On the target, the binder covers a patch where strands meet loops: a tryptophan with small and greasy neighbours, a tyrosine to one side, and stretches of backbone open to hydrogen bonding. The target is translation initiation factor IF-1 from Limisphaerales, a small protein that helps bacteria begin protein synthesis. The binder is a nanobody, a single antibody domain that reaches its target mainly through three loops, CDR1, CDR2 and CDR3.

Target sequence: MPGRGQWTVDAEVIACLAPGVYRARLANGHELVAFVRGRARMNAPAWQPGDHVQVVLSAYDLSSGQIVWNQESKAL
Starting binder sequence: QVKLEESGGGLVQAGRSLRLSCAASEHLSSLLAIGWFRQAPGKERESVAVIFTRIDLTSYADSVKGRFTISRDNAKKTLYLQMNSLKPEDTAVYYCAAVDPRRRGKASWGQGTQVTVSS

Predicted starting complex, target first:
Amino acid sequence: MPGRGQWTVDAEVIACLAPGVYRARLANGHELVAFVRGRARMNAPAWQPGDHVQVVLSAYDLSSGQIVWNQESKAL
Amino acid sequence: QVKLEESGGGLVQAGRSLRLSCAASEHLSSLLAIGWFRQAPGKERESVAVIFTRIDLTSYADSVKGRFTISRDNAKKTLYLQMNSLKPEDTAVYYCAAVDPRRRGKASWGQGTQVTVSS
Repeated sequence: MPGRGQWTVDAEVIACLAPGVYRARLANGHELVAFVRGRARMNAPAWQPGDHVQVVLSAYDLSSGQIVWNQESKAL
Repeated sequence: QVKLEESGGGLVQAGRSLRLSCAASEHLSSLLAIGWFRQAPGKERESVAVIFTRIDLTSYADSVKGRFTISRDNAKKTLYLQMNSLKPEDTAVYYCAAVDPRRRGKASWGQGTQVTVSS
């Protein structure tokens, strides 16, 4: 993780820009594009404004980050 | 390459506080990120707290939120971790780590400082 300069941070979804692509806001007000990576889009939730997502944020590029979520499904 | 040196670890009783320091060889503002990690015996190293320096964003692991505070003193080139309400589960080697824009793809690490929390 730190060897790649990446951390998972919480972000609030502000708007959906396209399928799997969102404008999101971090706790300090910084905004970025949060996106679902290619293959994972098939199983991704459709987040709404106000939802919170976990975003992999690179120290090298603060303008965008990959959304990660628990894809393991229990029959509940 | 930035050099990092942790200090302030030790043996403390549960419920007490401890403050860790990390001295850097370069100005902290020249780094993209700087933070604390820990590794308990038999477990993988995990992020504890980080500052993204360019946007001044702090982020904490859920297990330490409300108890630990990351901060920095840019004039002293020093990063801090204030650890309050310590639990035995916080026992680990604590590492300072930094992401240097001049050294892509590889974080710089300190040698670590041991924190042991007794019941």

Residue numbers simply count along each chain as shown. Nothing here is measured: the structures are models, and each effect on binding is a computed judgement, drawn from how a structure prediction model rated the interface.

In the starting model, the binder's Ala33, Phe37, Val50, Phe52 and Val99 all pack against the target's Trp7, and binder Ser47 hydrogen-bonds to it. Binder Leu32 and Arg104 meet target Tyr60, while Ile55 and Leu57 cover the stretch around target Leu26 and Asn28. This design is the first reference. A swap that improves on the reference replaces it; otherwise the reference stands.

Q: The first trial is Leu32Tyr, in CDR1. The leucine packs against target Ala59 and Tyr60. What happens when an aromatic ring with a hydroxyl takes its place?

A: The swap is predicted to destabilize the complex strongly, so the reference stays. Tyr32 still packs against Ala59 and Tyr60, so the list of contacts doesn't explain the loss. Perhaps the larger, more polar side chain fits less well in a spot that holds a compact, greasy one.

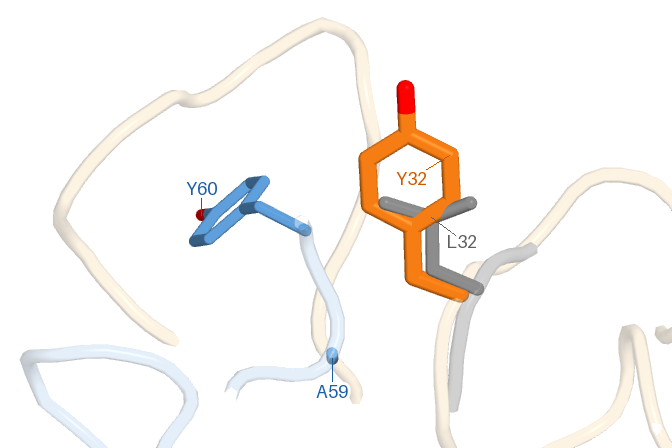
Close-up of Leu32Tyr, with the old side chain in gray, the new one in orange and target residues Ala59 and Tyr60 in blue. Here and below, any dashes link polar atoms that lie close in one sampled model; the text goes by what most predictions agree on, which may be fewer bonds.

Q: The same position now receives a charge: Leu32Lys. Can a long, positively charged chain stand in for leucine beside Ala59 and Tyr60?

A: This variant is predicted to bind much more weakly than the reference, which is kept. The model settles on no trustworthy arrangement for the complex, so there are no new contacts to interpret. A likely factor is the cost of placing a charge where leucine offers only a greasy surface.

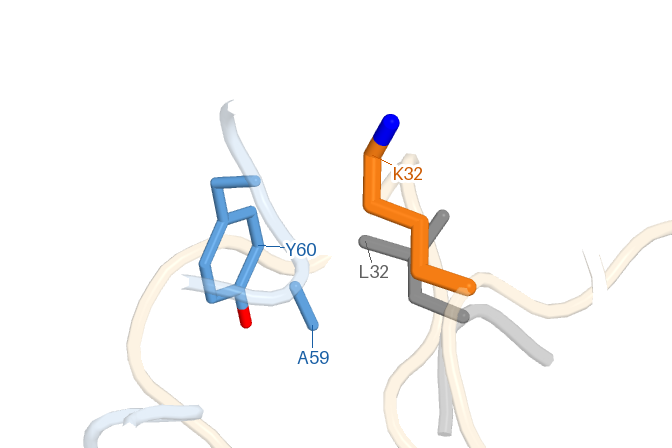
Close-up of Leu32Lys, with target residues Ala59 and Tyr60.

Q: What if the replacement is greasy too? The trial is Leu32Met, trading a branched side chain for a longer, unbranched one at the same two target residues.

A: Again the complex is predicted to be strongly destabilized, and the reference is unchanged. Met32 touches Ala59 and Tyr60 just as leucine does. Being greasy is evidently not enough here; methionine's greater flexibility may be part of the cost, though the contacts alone don't show it.

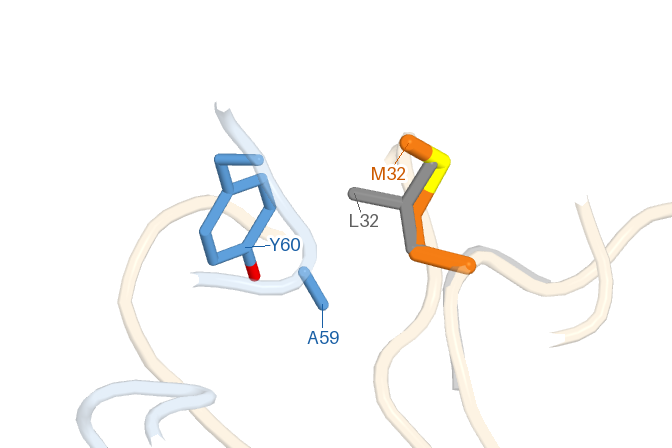
Close-up of Leu32Met, with target residues Ala59 and Tyr60.

Q: Move to CDR2, where binder Leu57 packs against target Leu26 and Asn28. What does the slightly smaller valine do in the trial Leu57Val?

A: It is predicted to bind more tightly, and it becomes the new reference. Val57 keeps both contacts. Elsewhere, the side chain of binder Ser59 gains a hydrogen bond to the backbone of target Thr8, while binder Val99 gives up its packing on Ala59. The new hydrogen bond may help, but the contacts at position 57 itself don't account for the gain.

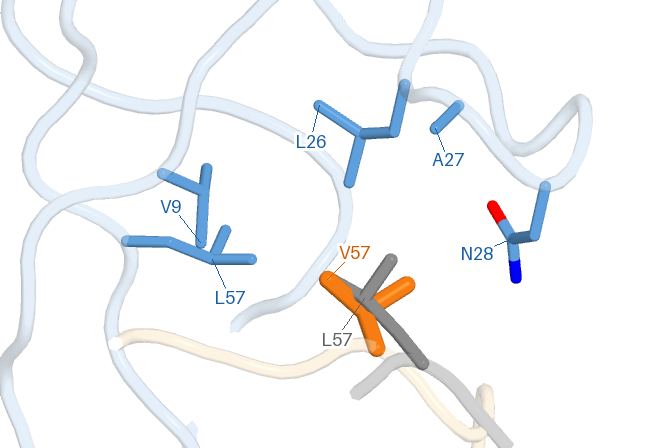
Close-up of Leu57Val, with target residues Val9, Leu26, Ala27, Asn28 and Leu57.

Q: Also in CDR2, binder Ile55 packs against target His30 and Leu62, and its backbone hydrogen-bonds to Asn28. The trial is Ile55Val, which removes a single carbon. How much can that matter?

A: A great deal, according to the model: the swap is predicted to destabilize the complex strongly, and the reference holds. The backbone hydrogen bond and both packing partners remain. The probable reason is size, since valine has less greasy surface to offer the same neighbours.

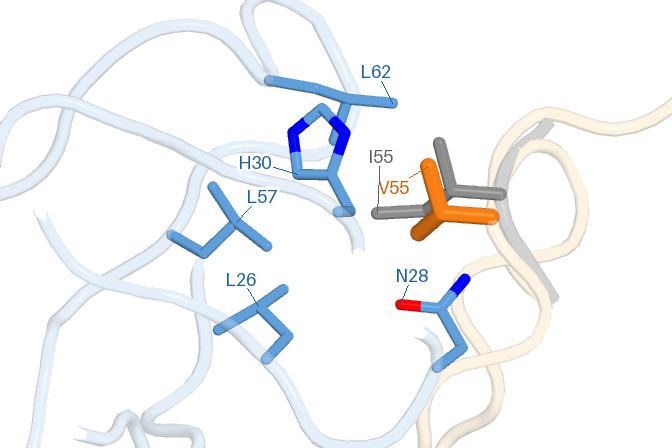
Close-up of Ile55Val, with target residues Leu26, Asn28, His30, Leu57 and Leu62.

Q: In CDR3, binder Gly105 has no side chain to offer, but its backbone hydrogen-bonds to target Tyr60. What follows from adding a negative charge, as in Gly105Asp?

A: The variant is predicted to bind more weakly, so the reference remains. Asp105 makes no lasting contact with the target, and the hydrogen bond to Tyr60 is gone. Losing that bond is the plainest candidate for the cause.

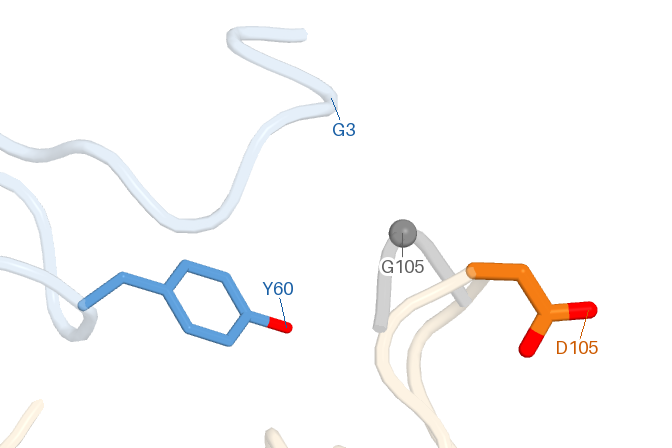
Close-up of Gly105Asp, with target residues Gly3 and Tyr60.

Q: Next door, binder Lys106 only grazes target Gly3. Does its positive charge matter? The trial is Lys106Gln, which keeps a polar chain but removes the charge.

A: The predicted stability of the complex is about the same, and the reference is not replaced. Gln106 grazes Gly3 as lysine does. With so little contact before or after, there is probably little here for the swap to change.

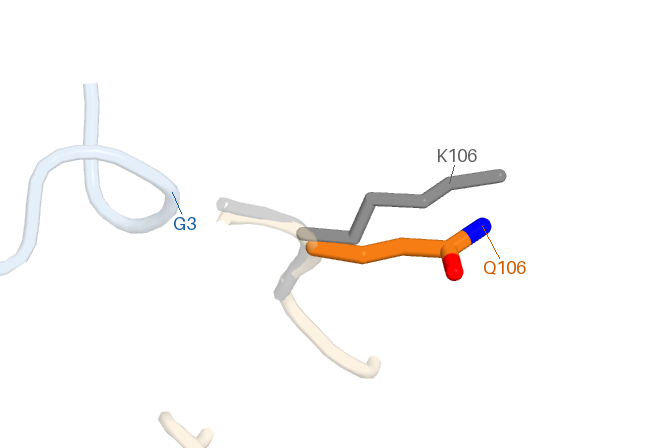
Close-up of Lys106Gln, with target residue Gly3.

Q: One step further along CDR3, binder Ala107 packs against target Pro2. What does a larger, branched side chain do in Ala107Val?

A: It is predicted to destabilize the complex, and the reference stays in place. Val107 leaves Pro2 and packs on Gly3 instead, while binder Val99 regains its contact with Ala59. The loss of Pro2 may contribute, but the contacts give no firm explanation.

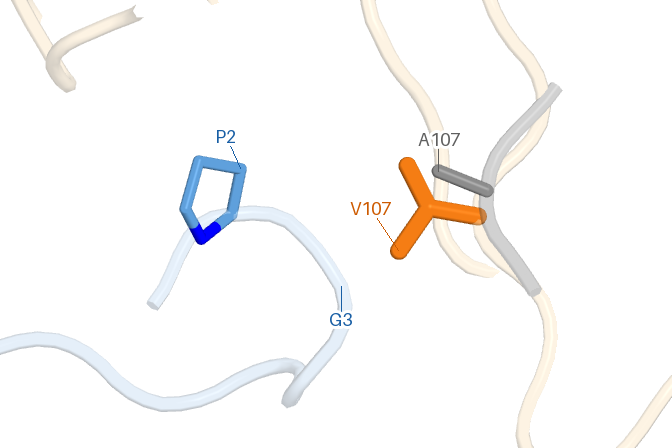
Close-up of Ala107Val, with target residues Pro2 and Gly3.

Q: Binder Arg104, in CDR3, packs against the ring of target Tyr60. Could a greasy side chain do the same job? The trial is Arg104Leu.

A: The model says no: this swap is predicted to bind much more weakly, and the reference is retained. Leu104 still packs on Tyr60, but the whole binder shifts. Ser47 and Ser59 now pack on Trp7, while Ala33 loses Trp7, Phe52 loses Val9 and Val57 loses Asn28. Removing arginine's charge may be what unsettles the arrangement, though the contacts can't prove it.

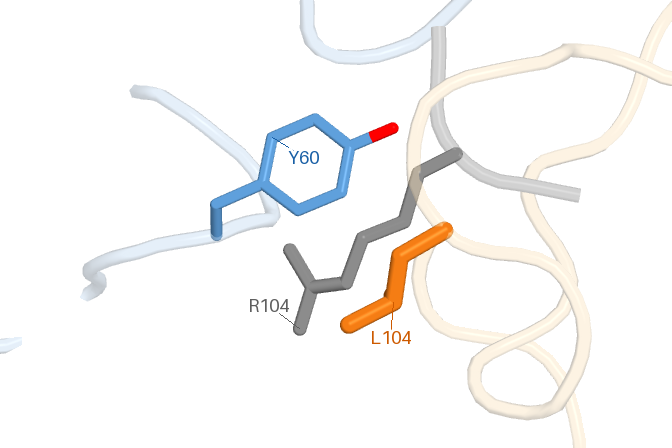
Close-up of Arg104Leu, with target residue Tyr60.

Q: Back to binder Ala107 and its contact with target Pro2. This time the side chain is longer still: Ala107Leu. What should we expect?

A: The swap is predicted to stabilize the complex, and it is carried forward as the new reference. Yet Leu107 only brushes Gly5 and Trp7. Val99 gains packing on Ala59, and binder Trp109 loses Pro2. More greasy surface near Trp7 might help, but valine at this position also brings the Val99 contact and still fares worse, so the cause stays open.

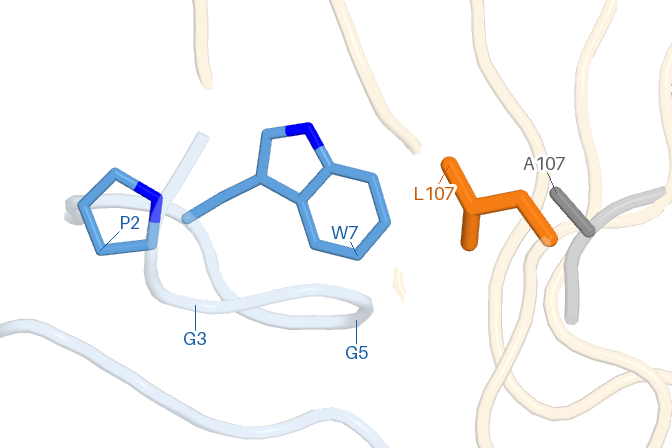
Close-up of Ala107Leu, with target residues Pro2, Gly3, Gly5 and Trp7.

Q: Binder Val50, in CDR2, packs against target Trp7. Does a longer, more flexible greasy chain serve as well? The trial is Val50Met.

A: It is predicted to destabilize the complex strongly, leaving the reference as it was. Met50 still packs on Trp7, so the contact survives but the benefit does not. Valine's compactness probably suits this spot better than methionine's length.

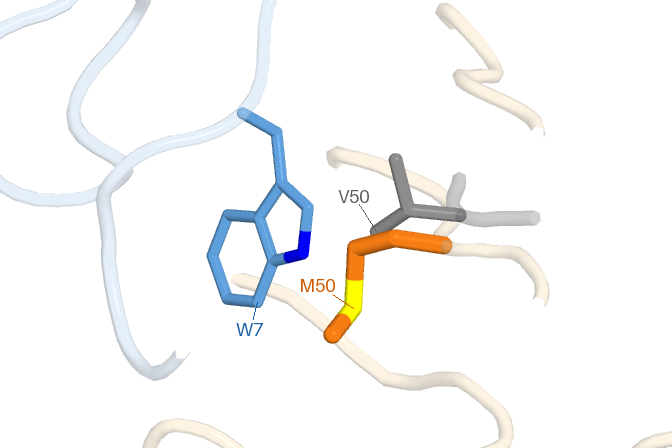
Close-up of Val50Met, with target residue Trp7.

Q: Position 57 now holds valine, packed on target Leu26 and Asn28. What does a large aromatic ring do there, in Val57Phe?

A: Tighter binding is predicted, and the phenylalanine joins the reference. Phe57 keeps Leu26 and Asn28 and adds Val9. The hydrogen bond from Ser59 to Thr8 disappears, so it can't be essential. The ring's broader greasy surface is the likely source of the gain.

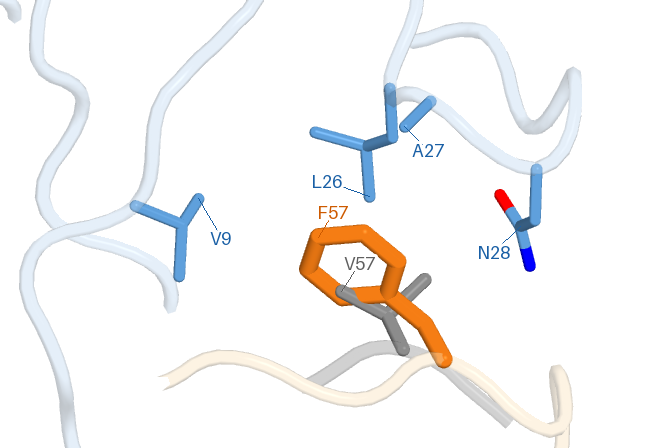
Close-up of Val57Phe, with target residues Val9, Leu26, Ala27 and Asn28.

Q: Return to binder Gly105, whose backbone hydrogen-bonds to target Tyr60. Asparagine is close to aspartate in size but carries no charge. What does Gly105Asn do?

A: No clear change in binding is predicted, and the reference stays. Asn105 keeps the backbone hydrogen bond, and the backbone of Arg103 adds another to Tyr60, while Arg104 loses its packing there. Keeping the bond that aspartate lost may be why this neutral side chain is tolerated.

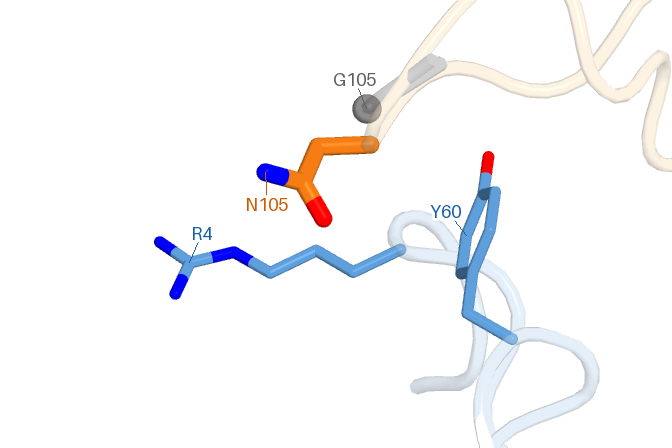
Close-up of Gly105Asn, with target residues Arg4 and Tyr60.

Q: In the current reference, binder Lys106 lightly touches target Tyr60. Would a ring do more there? The trial is Lys106His.

A: The complex is predicted to be about as stable as before, so the reference doesn't change. His106 touches Tyr60 just as lightly. A position with so little contact probably has little influence.

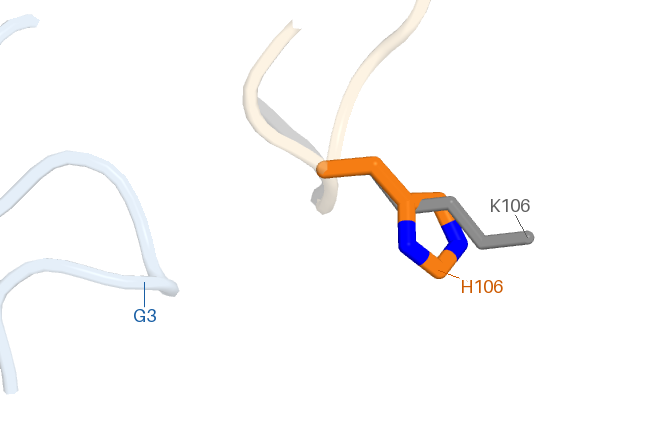
Close-up of Lys106His, with target residue Gly3.

Q: Binder Phe52, in CDR2, packs against target Trp7, Val9, Leu57, Ala59 and Leu62. What if a small polar side chain takes over, as in Phe52Asn?

A: Much weaker binding is predicted, and the reference is kept. The model finds no dependable arrangement, so new contacts can't be read. Asparagine probably can't replace the greasy surface that phenylalanine lays across those five residues.

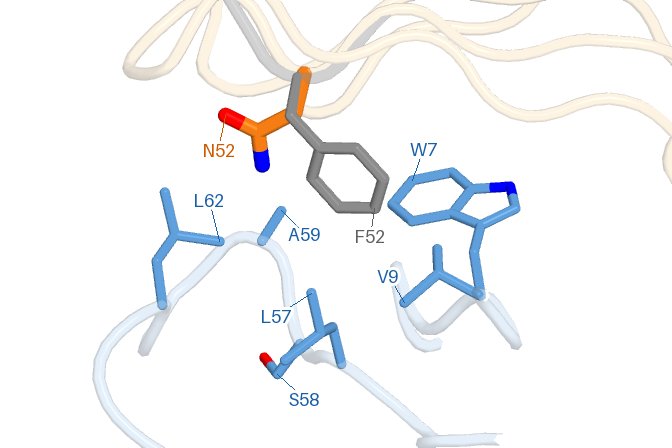
Close-up of Phe52Asn, with target residues Trp7, Val9, Leu57, Ser58, Ala59 and Leu62.

Q: Binder Phe57 touches target Val9, Leu26 and Asn28. What does one added hydroxyl do, in Phe57Tyr?

A: Next to nothing: predicted binding is about as tight as before, and the reference holds. Tyr57 touches the same three residues. The ring is retained, and the hydroxyl seems to be tolerated here.

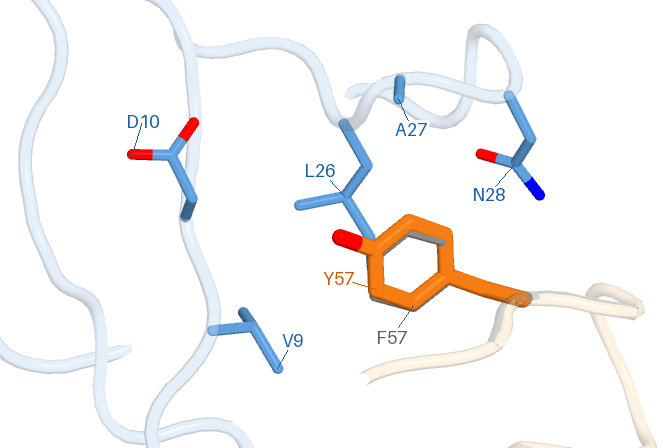
Close-up of Phe57Tyr, with target residues Val9, Asp10, Leu26, Ala27 and Asn28.

Q: The same hydroxyl can be added to binder Phe52, with its five target neighbours. Does Phe52Tyr behave the same way?

A: It does not. The swap is predicted to destabilize the complex strongly, and the reference stands. Tyr52 keeps Val9 and Leu57 but loses Trp7, Ala59 and Leu62. Around it, Ala33, Ser47 and Val99 lose their contacts with Trp7, while Trp36 and Phe37 pick up new ones nearby. A polar hydroxyl probably sits badly among such greasy neighbours.

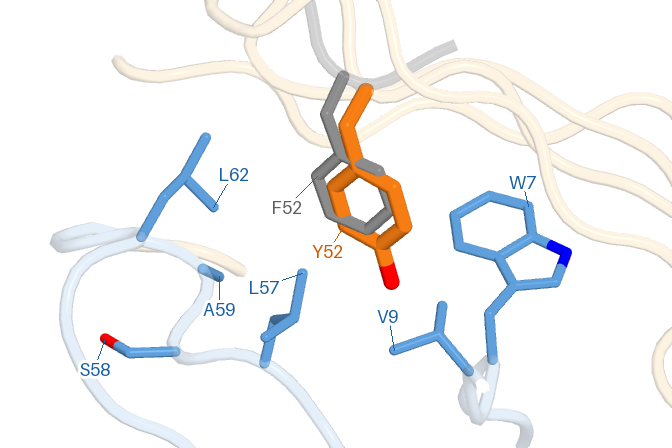
Close-up of Phe52Tyr, with target residues Trp7, Val9, Leu57, Ser58, Ala59 and Leu62.

The best design overall is therefore the reference set by Val57Phe. It differs from the start at two positions, with phenylalanine at 57 and leucine at 107, and is predicted to bind far more tightly than the starting design.

Final binder sequence: QVKLEESGGGLVQAGRSLRLSCAASEHLSSLLAIGWFRQAPGKERESVAVIFTRIDFTSYADSVKGRFTISRDNAKKTLYLQMNSLKPEDTAVYYCAAVDPRRRGKLSWGQGTQVTVSS

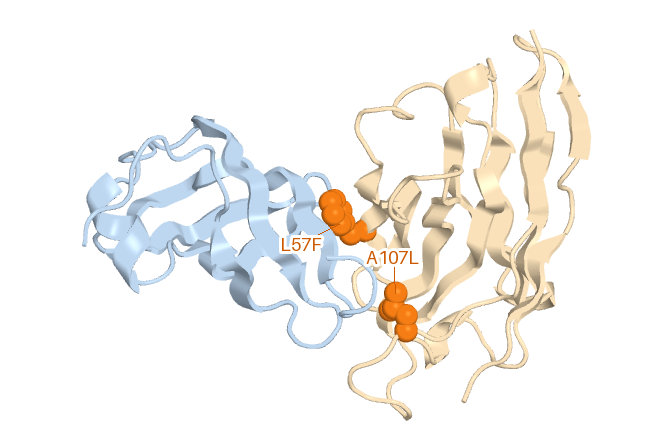
The whole final complex, with the target in pale blue, the binder in pale orange and the side chains that differ from the start as orange spheres.

What, then, does this target want from a binder? The predictions favor a greasy, closely fitted surface around target Trp7. Binder position 52 calls for phenylalanine, and even one added hydroxyl is costly. Positions 32, 50 and 55 favor the leucine, valine and isoleucine already there; similar greasy side chains keep the contacts yet score much worse, so matching contacts is no guarantee. Position 57, over Val9, Leu26 and Asn28, favors an aromatic ring, with or without a hydroxyl.

Along CDR3, the predictions favor arginine at 104, though its contact with Tyr60 doesn't fully explain why. Position 105 should keep its backbone hydrogen bond to Tyr60: glycine and asparagine do, while aspartate doesn't. Position 106 accepts lysine, glutamine or histidine. Position 107 favors leucine over alanine and alanine over valine, for reasons the contacts leave unclear. Binder Ala33, Phe37, Ser47 and Val99 also meet Trp7, but no trial swaps them, so their importance is untested. Above all, the predictions advise against placing polar or charged groups at positions 32 and 52.